Q: Which surface of the target does this antibody Fv cover?

A: It covers a patch of helix, strand and loop on UPF0310 protein LFA_2565, from Pseudomonadota, where aromatic and aliphatic side chains lie among several arginines.

Q: Here are the starting sequences, numbered sequentially along each chain rather than by an antibody scheme.

Target: MNRNWLAVASAEHVRHGRQLGIMQVCHGQLAPLRRLKSGDYITYYSPTITFRGKDKIQSFTALGRVKYGEPYQVVMTAGFCPYRLDVDWFPTQEASIIPLLNTLELTKGRMNWGYPLRFGLVPLSEHDMRIIAQAMNRSFA

Starting binder: VH: QVQLVQSGAEVKKPGASVKVSCKASGYTFEKHPIHWVRQAPGQGLEWMGYIKPLIELIKYNEKFKGKATMTSDTSASTAYMELSSLRSDDTAVYYCARDTGSSLSFAYWGQGTTVTVSS VL: DIVMTQSPSTLSASVGDRVTITCKASQSIDNDLAWYQQKPGKAPKLLISDASSLQSGVPSRFSGSGSGTEFTLTISSLQPDDFATYFCQQYYDDTLTFGQGTKLEIK

The predicted pose of the binder on its target:
């Protein structure tokens, strides 16, 4: 039984993860990644292009499926050793969240629609993942 | 009603550690983050970070990384914050707080836990 | 980090006075601002969120305004219960920050 997840990161970070076939969440934390199981679907929301930047994109920037395996640690620098999962990233196009705000269960009815997106990993309903995937030109069969 | 009840005051020597608890009631504990805020004597408020218990997501204010360790026990509806390698400038009141559920403004506060670090 | 600067640091006023406290952000925070009241020995109390939205149970003499970088808290007619320290707080950034506080004292 596959679950659906939304992660939050800058578009630049997501692009690097897509090139490598990996994901990281919440600045490389292990415990949130343990919630994801092989075969789960994952999408990224990116508020900005660059990390802590002012260049808003406010878009879904990746869609994929978690591969078999457990989270593993890598050394990127002496002070940064994030945990990763391997992901099969689908060919998709990015899609703005703005036209979807009143349709997504995640955001509809909220004055501050960005609130749930402040948390780096969030479970999604099947309804919301289907809407996001369609906006990104990917249908689920 | 939402309530946050914290553990009692602590007096510690430099170099020791302390673990403050925050027991929550009146809502679904794992669905809302618990924030920690400190206030040194006569000073303002300083946000330390949060833990979101459902997925064990932790966000630290960078100033407190390595000093503070946040954990939670969902079965006890309790959040914890441990302070390590205590120094005299760690003397403060430590609050736990929960946001409104609509914004990161803090509608619910614990009563505060005074931690005093003295030789 | 976004620096929140309150003014004045201390304000003396009498019961019945109209009081205004300001809060400046070091960059635009849209309307992601809260106001708190704190009395000695007590936890802060949320008064206003989203710059102008009054919390349930907070007296209507409190109001908030502003957006972007400048915000105000106004108490239209001071009551004895209003003498306290007031803090602003931004939640636009991932790191949440508070203003340094404004102590409202009886004249």
């Amino acid at each position: 039984m596959n679950r659906n997840w939304l992660a939050v990161a800058s578009a630049e970070h997501v692009r690097h993860g897509r090139q490598l076939g990996i994901m990281q969440v919440c600045h490389g934390q292990l415990a949130p990644l343990r919630r994801l199981k092989s075969g789960d679907y994952i999408t990224y929301y990116s508020p900005t292009i660059t990390f802590r930047g002012k260049d808003k994109i406010q878009s879904f920037t990746a869609l994929g499926r978690v591969k078999y395996g457990e989270p593993y640690q890598v050394v990127m620098t002496a002070g940064f050793c994030p945990y990763r999962l391997d992901v099969d990233w689908f060919p998709t196009q990015e899609a703005s969240i703005i036209p979807l705000l009143n349709t997504l269960e995640l955001t509809k009815g909220r004055m501050n629609w960005g609130y749930p997106l402040r948390f780096g990993l969030v479970p999604l309903s099947e309804h919301d993942m289907r809407i996001i995937a369609q906006a990104m030109n990917r249908s689920f069969a | 009603q939402v309530q946050l009840v914290q553990s009692g005051a602590e007096v510690k020597k430099p170099g020791a550690s302390v673990k403050v608890s925050c027991k929550a009631s009146g809502y679904t504990f794992e669905k809302h983050p618990i924030h920690w805020v400190r206030q040194a004597p006569g000073q303002g408020l300083e946000w330390m970070g949060y833990i979101k218990p459902l997925i064990e997501l932790i966000k630290y204010n960078e100033k407190f990384k390595g000093k503070a360790t946040m954990t939670s026990d969902t079965s006890a509806s309790t959040a914890y914050m441990e302070l390590s390698s205590l120094r005299s400038d760690d003397t403060a009141v430590y609050y736990c707080a929960r946001d409104t559920g609509s914004s990161l403004s803090f509608a619910y506060w614990g009563q505060g836990t005074t931690v005093t670090v003295s030789s | 980090d976004i620096v929140m600067t309150q003014s004045p640091s201390t304000l003396s006023a009498s019961v019945g006075d109209r009081v205004t406290i300001t809060c400046k952000a070091s960059q635009s925070i849209d309307n992601d601002l809260a106001w708190y009241q704190q009395k000695p020995g007590k936890a802060p109390k949320l008064l206003i969120s989203d710059a102008s939205s009054l919390q349930s149970g907070v007296p209507s003499r409190f109001s908030g305004s502003g957006s972007g970088t400048e915000f105000t808290l106004t108490i239209s007619s001071l009551q004895p219960d209003d003498f306290a320290t007031y803090f602003c707080q931004q939640y636009y950034d991932d790191t949440l920050t508070f203003g340094q506080g404004t102590k409202l004292e009886i004249k």

How do they meet, and what is the evidence?

A: The structures and all effects on binding are computed, reflecting a prediction model's assessment of the interface rather than any measurement.

Heavy-chain P33, Y50, K52 and L57 gather around target F119, while heavy-chain D99 and L104 meet target Y115. Salt bridges join heavy-chain E56 to target R35, light-chain D93 to target R52, and light-chain D94 to target R118.

Q: The first variant changes heavy-chain L to F at position 57 and S to Q at 102, plus light-chain D to N at 94 and T to S at 95. Is it an upgrade over the start?

A: No, it's predicted to be a large downgrade. Originally, heavy-chain L57 rests against target C26 and F119, while heavy-chain S102 and light-chain T95 only graze the target. Asparagine at light-chain 94 removes the charge that pairs with target R118. That could hurt, but the variant has no reliable modelled placement, and no single mutation can be blamed.

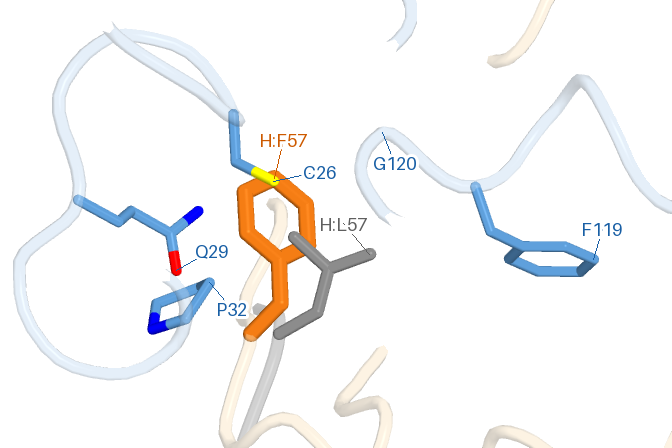
Heavy-chain L to F at position 57 is overlaid on the earlier pose, with the old side chain gray, the new one orange, and target residues including C26 and F119 blue. These views use one predicted model apiece and draw its polar contacts as dashes; only those that persist from model to model count as bonds in the text.

Q: Would you keep or drop heavy-chain S to G at position 102 alone?

A: Drop it; predicted binding suffers badly. This CDR-H3 serine only brushes target R110, N112 and Y115, so its contacts don't explain the loss, and the variant cannot be placed with confidence. Glycine may make the loop too flexible.

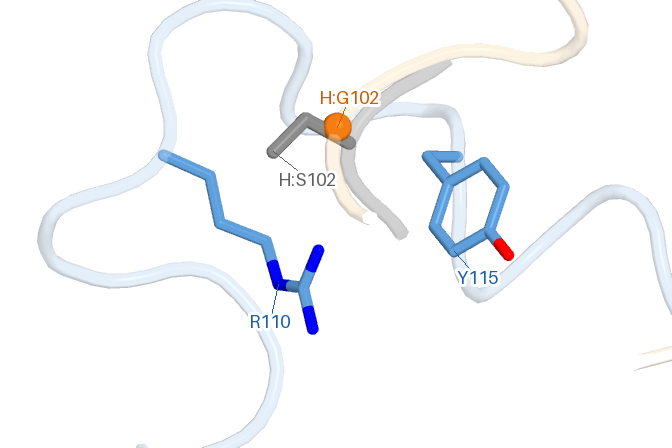
Heavy-chain S to G at position 102 is overlaid on the earlier pose beside target R110 and Y115.

Q: Is heavy-chain L to Q at position 104 expected to increase affinity?

A: No, a large decrease is expected. This CDR-H3 leucine lies against target Y115 and R118. Glutamine's contacts are uncertain, but a polar amide is probably a poor substitute for hydrocarbon beside the tyrosine ring.

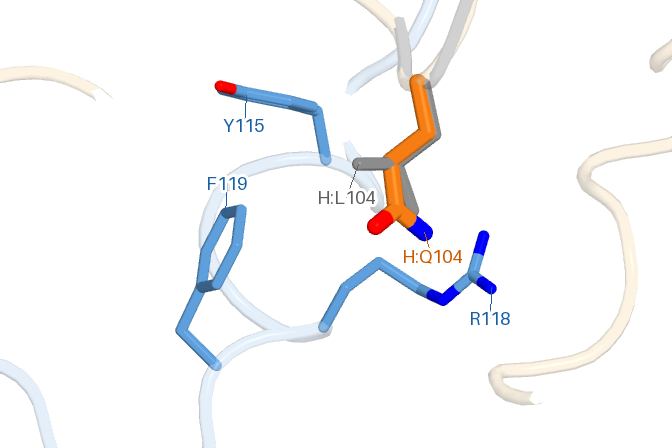
Heavy-chain L to Q at position 104 is overlaid on the earlier pose near target Y115, R118 and F119.

Q: Does heavy-chain L to Y at position 104 do anything to binding at all?

A: Yes, it sharply weakens predicted binding, and no trustworthy arrangement emerges. Tyrosine offers plenty of surface to target Y115 and R118, but it is bulkier than leucine and has a polar tip. Together with glutamine, it suggests that this site prefers a moderately sized, nonpolar side chain.

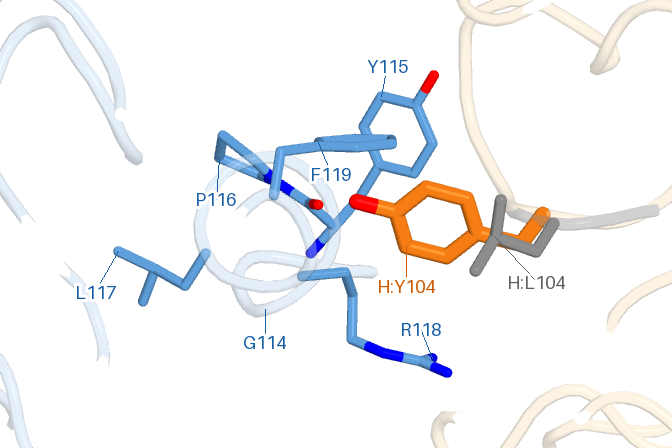
Heavy-chain L to Y at position 104 is overlaid on the earlier pose beside target G114 through F119.

Q: Is heavy-chain S to W at position 103 an upgrade?

A: No, it's a steep predicted downgrade, so the starting design remains the incumbent. This CDR-H3 serine skims target N112 and Y115. Tryptophan may be too large for the space, though there is no dependable model of the complex to confirm that.

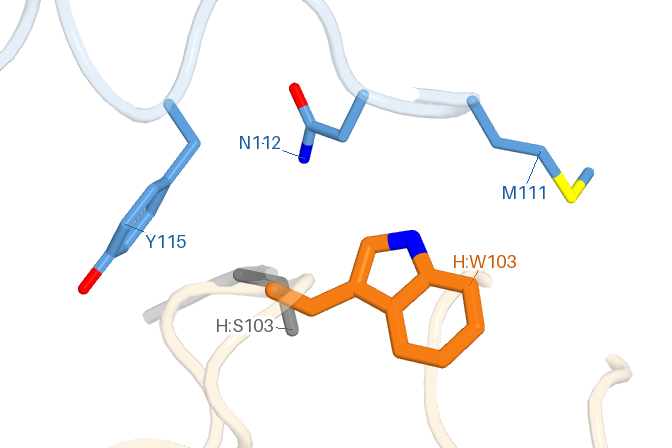
Heavy-chain S to W at position 103 is overlaid on the earlier pose near target M111, N112 and Y115.

Q: Would you keep or drop heavy-chain K to F at position 52?

A: Keep it; predicted binding improves, making this the incumbent. Both side chains reach from CDR-H2 to target F119, but phenylalanine supplies an uncharged ring, plausibly a better partner for another ring. The gain comes even though heavy-chain I55 loses its packing against target R35.

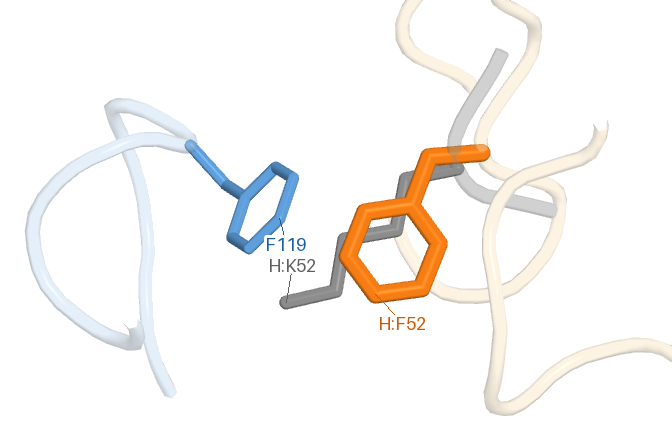
Heavy-chain K to F at position 52 is shown beside target F119.

Q: Take heavy-chain P to I at position 33, L to Q at 54, K to Y at 59 and G to I at 101 together. Should affinity rise?

A: No, it is expected to fall a long way. In the incumbent, heavy-chain P33 contacts target F119, heavy-chain L54 makes a backbone hydrogen bond to target R35, and heavy-chain G101 now just grazes target R110 and Y115. Replacing heavy-chain K59 removes a positive charge near target R52, which sounds helpful. However, replacing proline and glycine could reshape their loops. The new contacts are unresolved, and the causes cannot be separated.

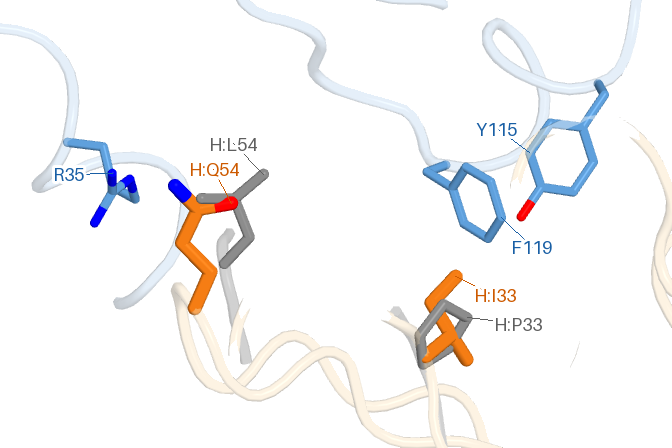
Heavy-chain L to Q at position 54 and P to I at 33 are overlaid on the earlier pose near target R35, Y115 and F119.

Q: Does heavy-chain Y to A at position 50 affect binding?

A: Yes, it greatly weakens modelled binding and leaves the binder's placement uncertain. This CDR-H2 tyrosine presses against target F119, and alanine is probably too short to replace that support.

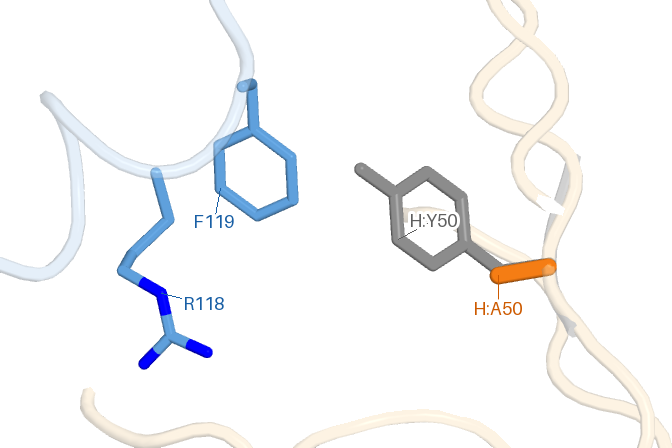
Heavy-chain Y to A at position 50 is overlaid on the earlier pose beside target R118 and F119.

Q: What about heavy-chain Y to L at position 50, L to T at 57, D to Y at 99 and G to I at 101? Is that an upgrade?

A: No, it's a predicted sideways move, and the incumbent stays. The binder sits differently, with heavy-chain L50 and T57 still against target F119, although the latter position loses target C26. Heavy-chain Y99 retains packing with target Y115, but the hydrogen bond at this position switches from that residue to target R110. Heavy-chain I101 reaches target M111. Gains may offset losses, so these mutations need not be harmless individually.

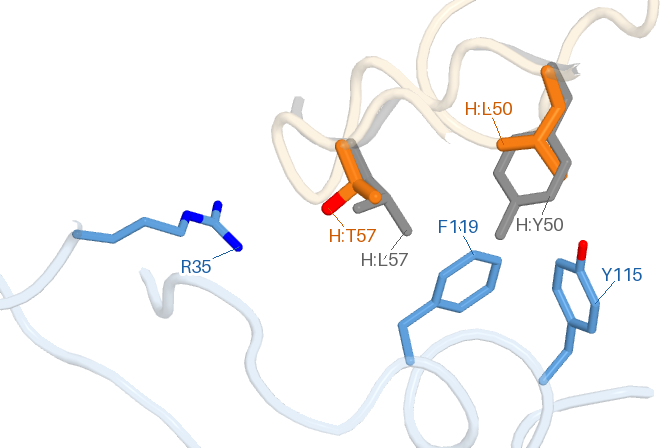
Heavy-chain L to T at position 57 and Y to L at 50 appear near target R35, Y115 and F119, with the old binder overlaid on the new pose.

Q: Would you keep or drop heavy-chain S to T at position 103?

A: Keep it; computed binding improves, and it joins heavy-chain F52 in the incumbent. Threonine touches target N112 and Y115 as lightly as serine does, so the contacts offer no explanation. Perhaps a small branched side chain steadies the loop without tryptophan's bulk.

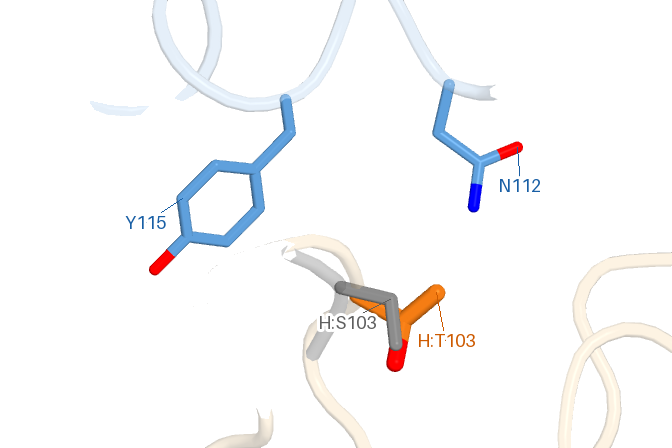
Heavy-chain S to T at position 103 is shown with target N112 and Y115.

Q: Is higher affinity expected from heavy-chain L to Y at position 54, I to V at 55, D to W at 99 and S to H at 102?

A: No, much lower affinity is expected. In the incumbent, heavy-chain L54 meets target R35 and P123, heavy-chain I55 lies against target F119 and L121, and heavy-chain D99 hydrogen-bonds to target Y115. Heavy-chain S102 makes only glancing contact. The added rings might crowd the interface or disrupt that hydrogen bond, but the variant's geometry is too uncertain to say.

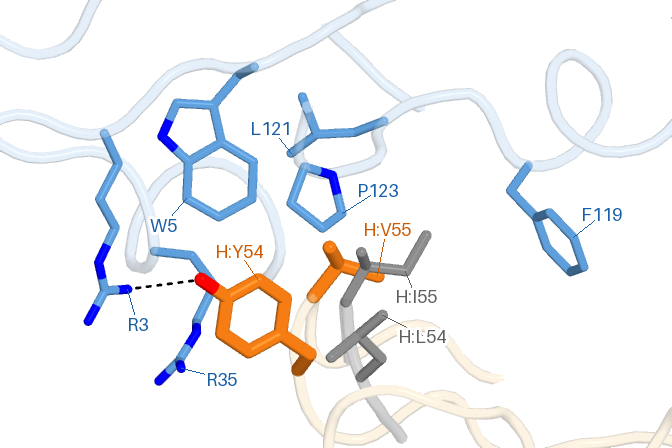
Heavy-chain I to V at position 55 and L to Y at 54 are shown with target residues including R35, F119, L121 and P123.

Q: Does heavy-chain Y to F at position 50 make any difference?

A: Yes, it weakens predicted binding, so tyrosine stays. Either ring rests against target F119, so that contact doesn't account for the difference. The hydroxyl appears to contribute something, perhaps a hydrogen bond.

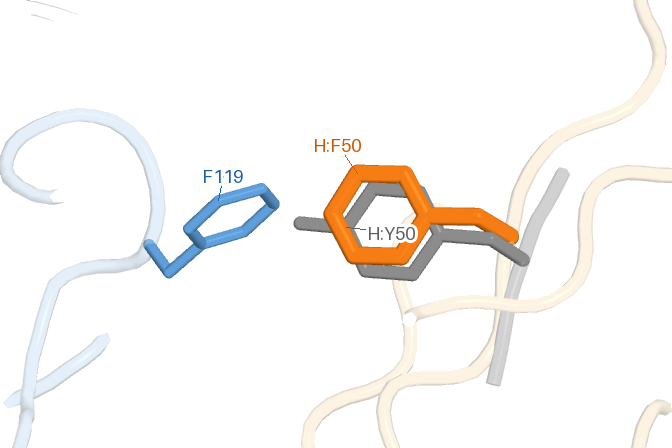
Heavy-chain Y to F at position 50 is shown beside target F119.

Q: Consider heavy-chain F to Y at position 52, I to T at 55, L to K at 57 and T back to S at 103. Is that an upgrade over the incumbent?

A: Yes, it's a predicted upgrade, and the whole set carries forward. Heavy-chain Y52 keeps target F119 and adds target V122. Heavy-chain T55 keeps target L121 while trading target F119 for P32. Heavy-chain K57 contacts target C26 and F119 as leucine does, presumably through its hydrocarbon stem, and heavy-chain 103 still just skims the surface.

Elsewhere, packing is lost between heavy-chain Y50 and target F119 and between heavy-chain E56 and target A31, as is a hydrogen bond from light-chain D50 to target N112. No single mutation can take credit for the net gain.

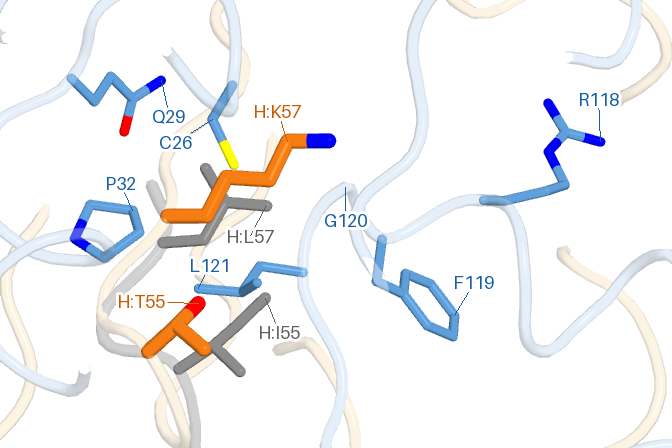
Heavy-chain L to K at position 57 and I to T at 55 are shown with target residues including C26, P32, F119 and L121.

Q: Would you keep or drop heavy-chain Y back to F at position 52?

A: Keep it; predicted binding improves, giving a new incumbent. Phenylalanine retains target F119 and V122, so reaching them needs no hydroxyl. Heavy-chain Y50 regains its contact with target F119, and light-chain D50 its hydrogen bond to target N112. The plain ring may let the interface settle better, and the preceding gain probably comes from the other mutations in that set.

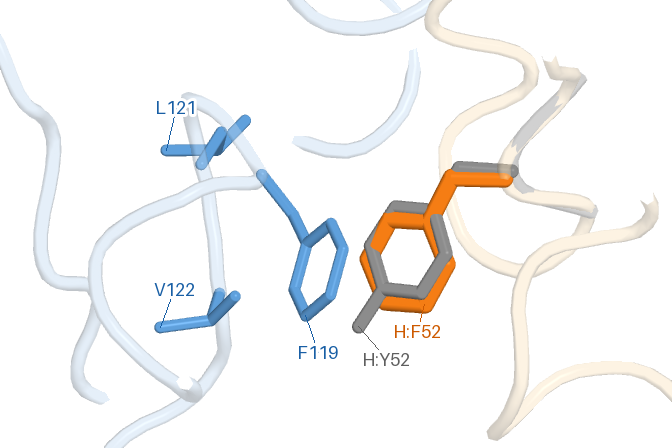
Heavy-chain Y to F at position 52 is shown with target F119, L121 and V122.

Q: Which design is best overall?

A: This last incumbent, which is predicted to bind far better than the start. It carries heavy-chain K to F at position 52, I to T at 55 and L to K at 57, with the light chain unchanged.

Final binder: VH: QVQLVQSGAEVKKPGASVKVSCKASGYTFEKHPIHWVRQAPGQGLEWMGYIFPLTEKIKYNEKFKGKATMTSDTSASTAYMELSSLRSDDTAVYYCARDTGSSLSFAYWGQGTTVTVSS VL: DIVMTQSPSTLSASVGDRVTITCKASQSIDNDLAWYQQKPGKAPKLLISDASSLQSGVPSRFSGSGSGTEFTLTISSLQPDDFATYFCQQYYDDTLTFGQGTKLEIK

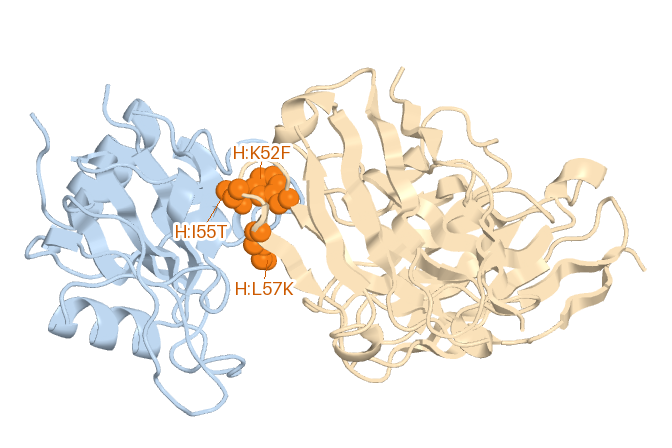
The whole final complex shows the target in pale blue and the binder in pale orange, with side chains that differ from the start as orange spheres.

Q: So what does this target want from a binder?

A: The predictions favor enclosing target F119 with heavy-chain P33, Y50, F52 and K57, with heavy-chain T55 against nearby target P32, R35 and L121. The threonine and lysine are supported only as part of a combination. Hydroxyl preferences are local: heavy-chain 52 does better with phenylalanine, whereas heavy-chain 50 prefers tyrosine, which hydrogen-bonds to the backbone of target R118 in the final model.

Around target Y115, they favor heavy-chain D99 for hydrogen bonding, leucine at heavy-chain 104, serine at heavy-chain 102, and a small serine or threonine at heavy-chain 103. Target R118 is held by acidic light-chain D94 and by backbone hydrogen bonds from light-chain Y91 and D93.

On the heavy chain, the predictions argue most clearly against alanine at 50, glycine at 102, tryptophan's bulk at 103, and polar or oversized replacements at 104.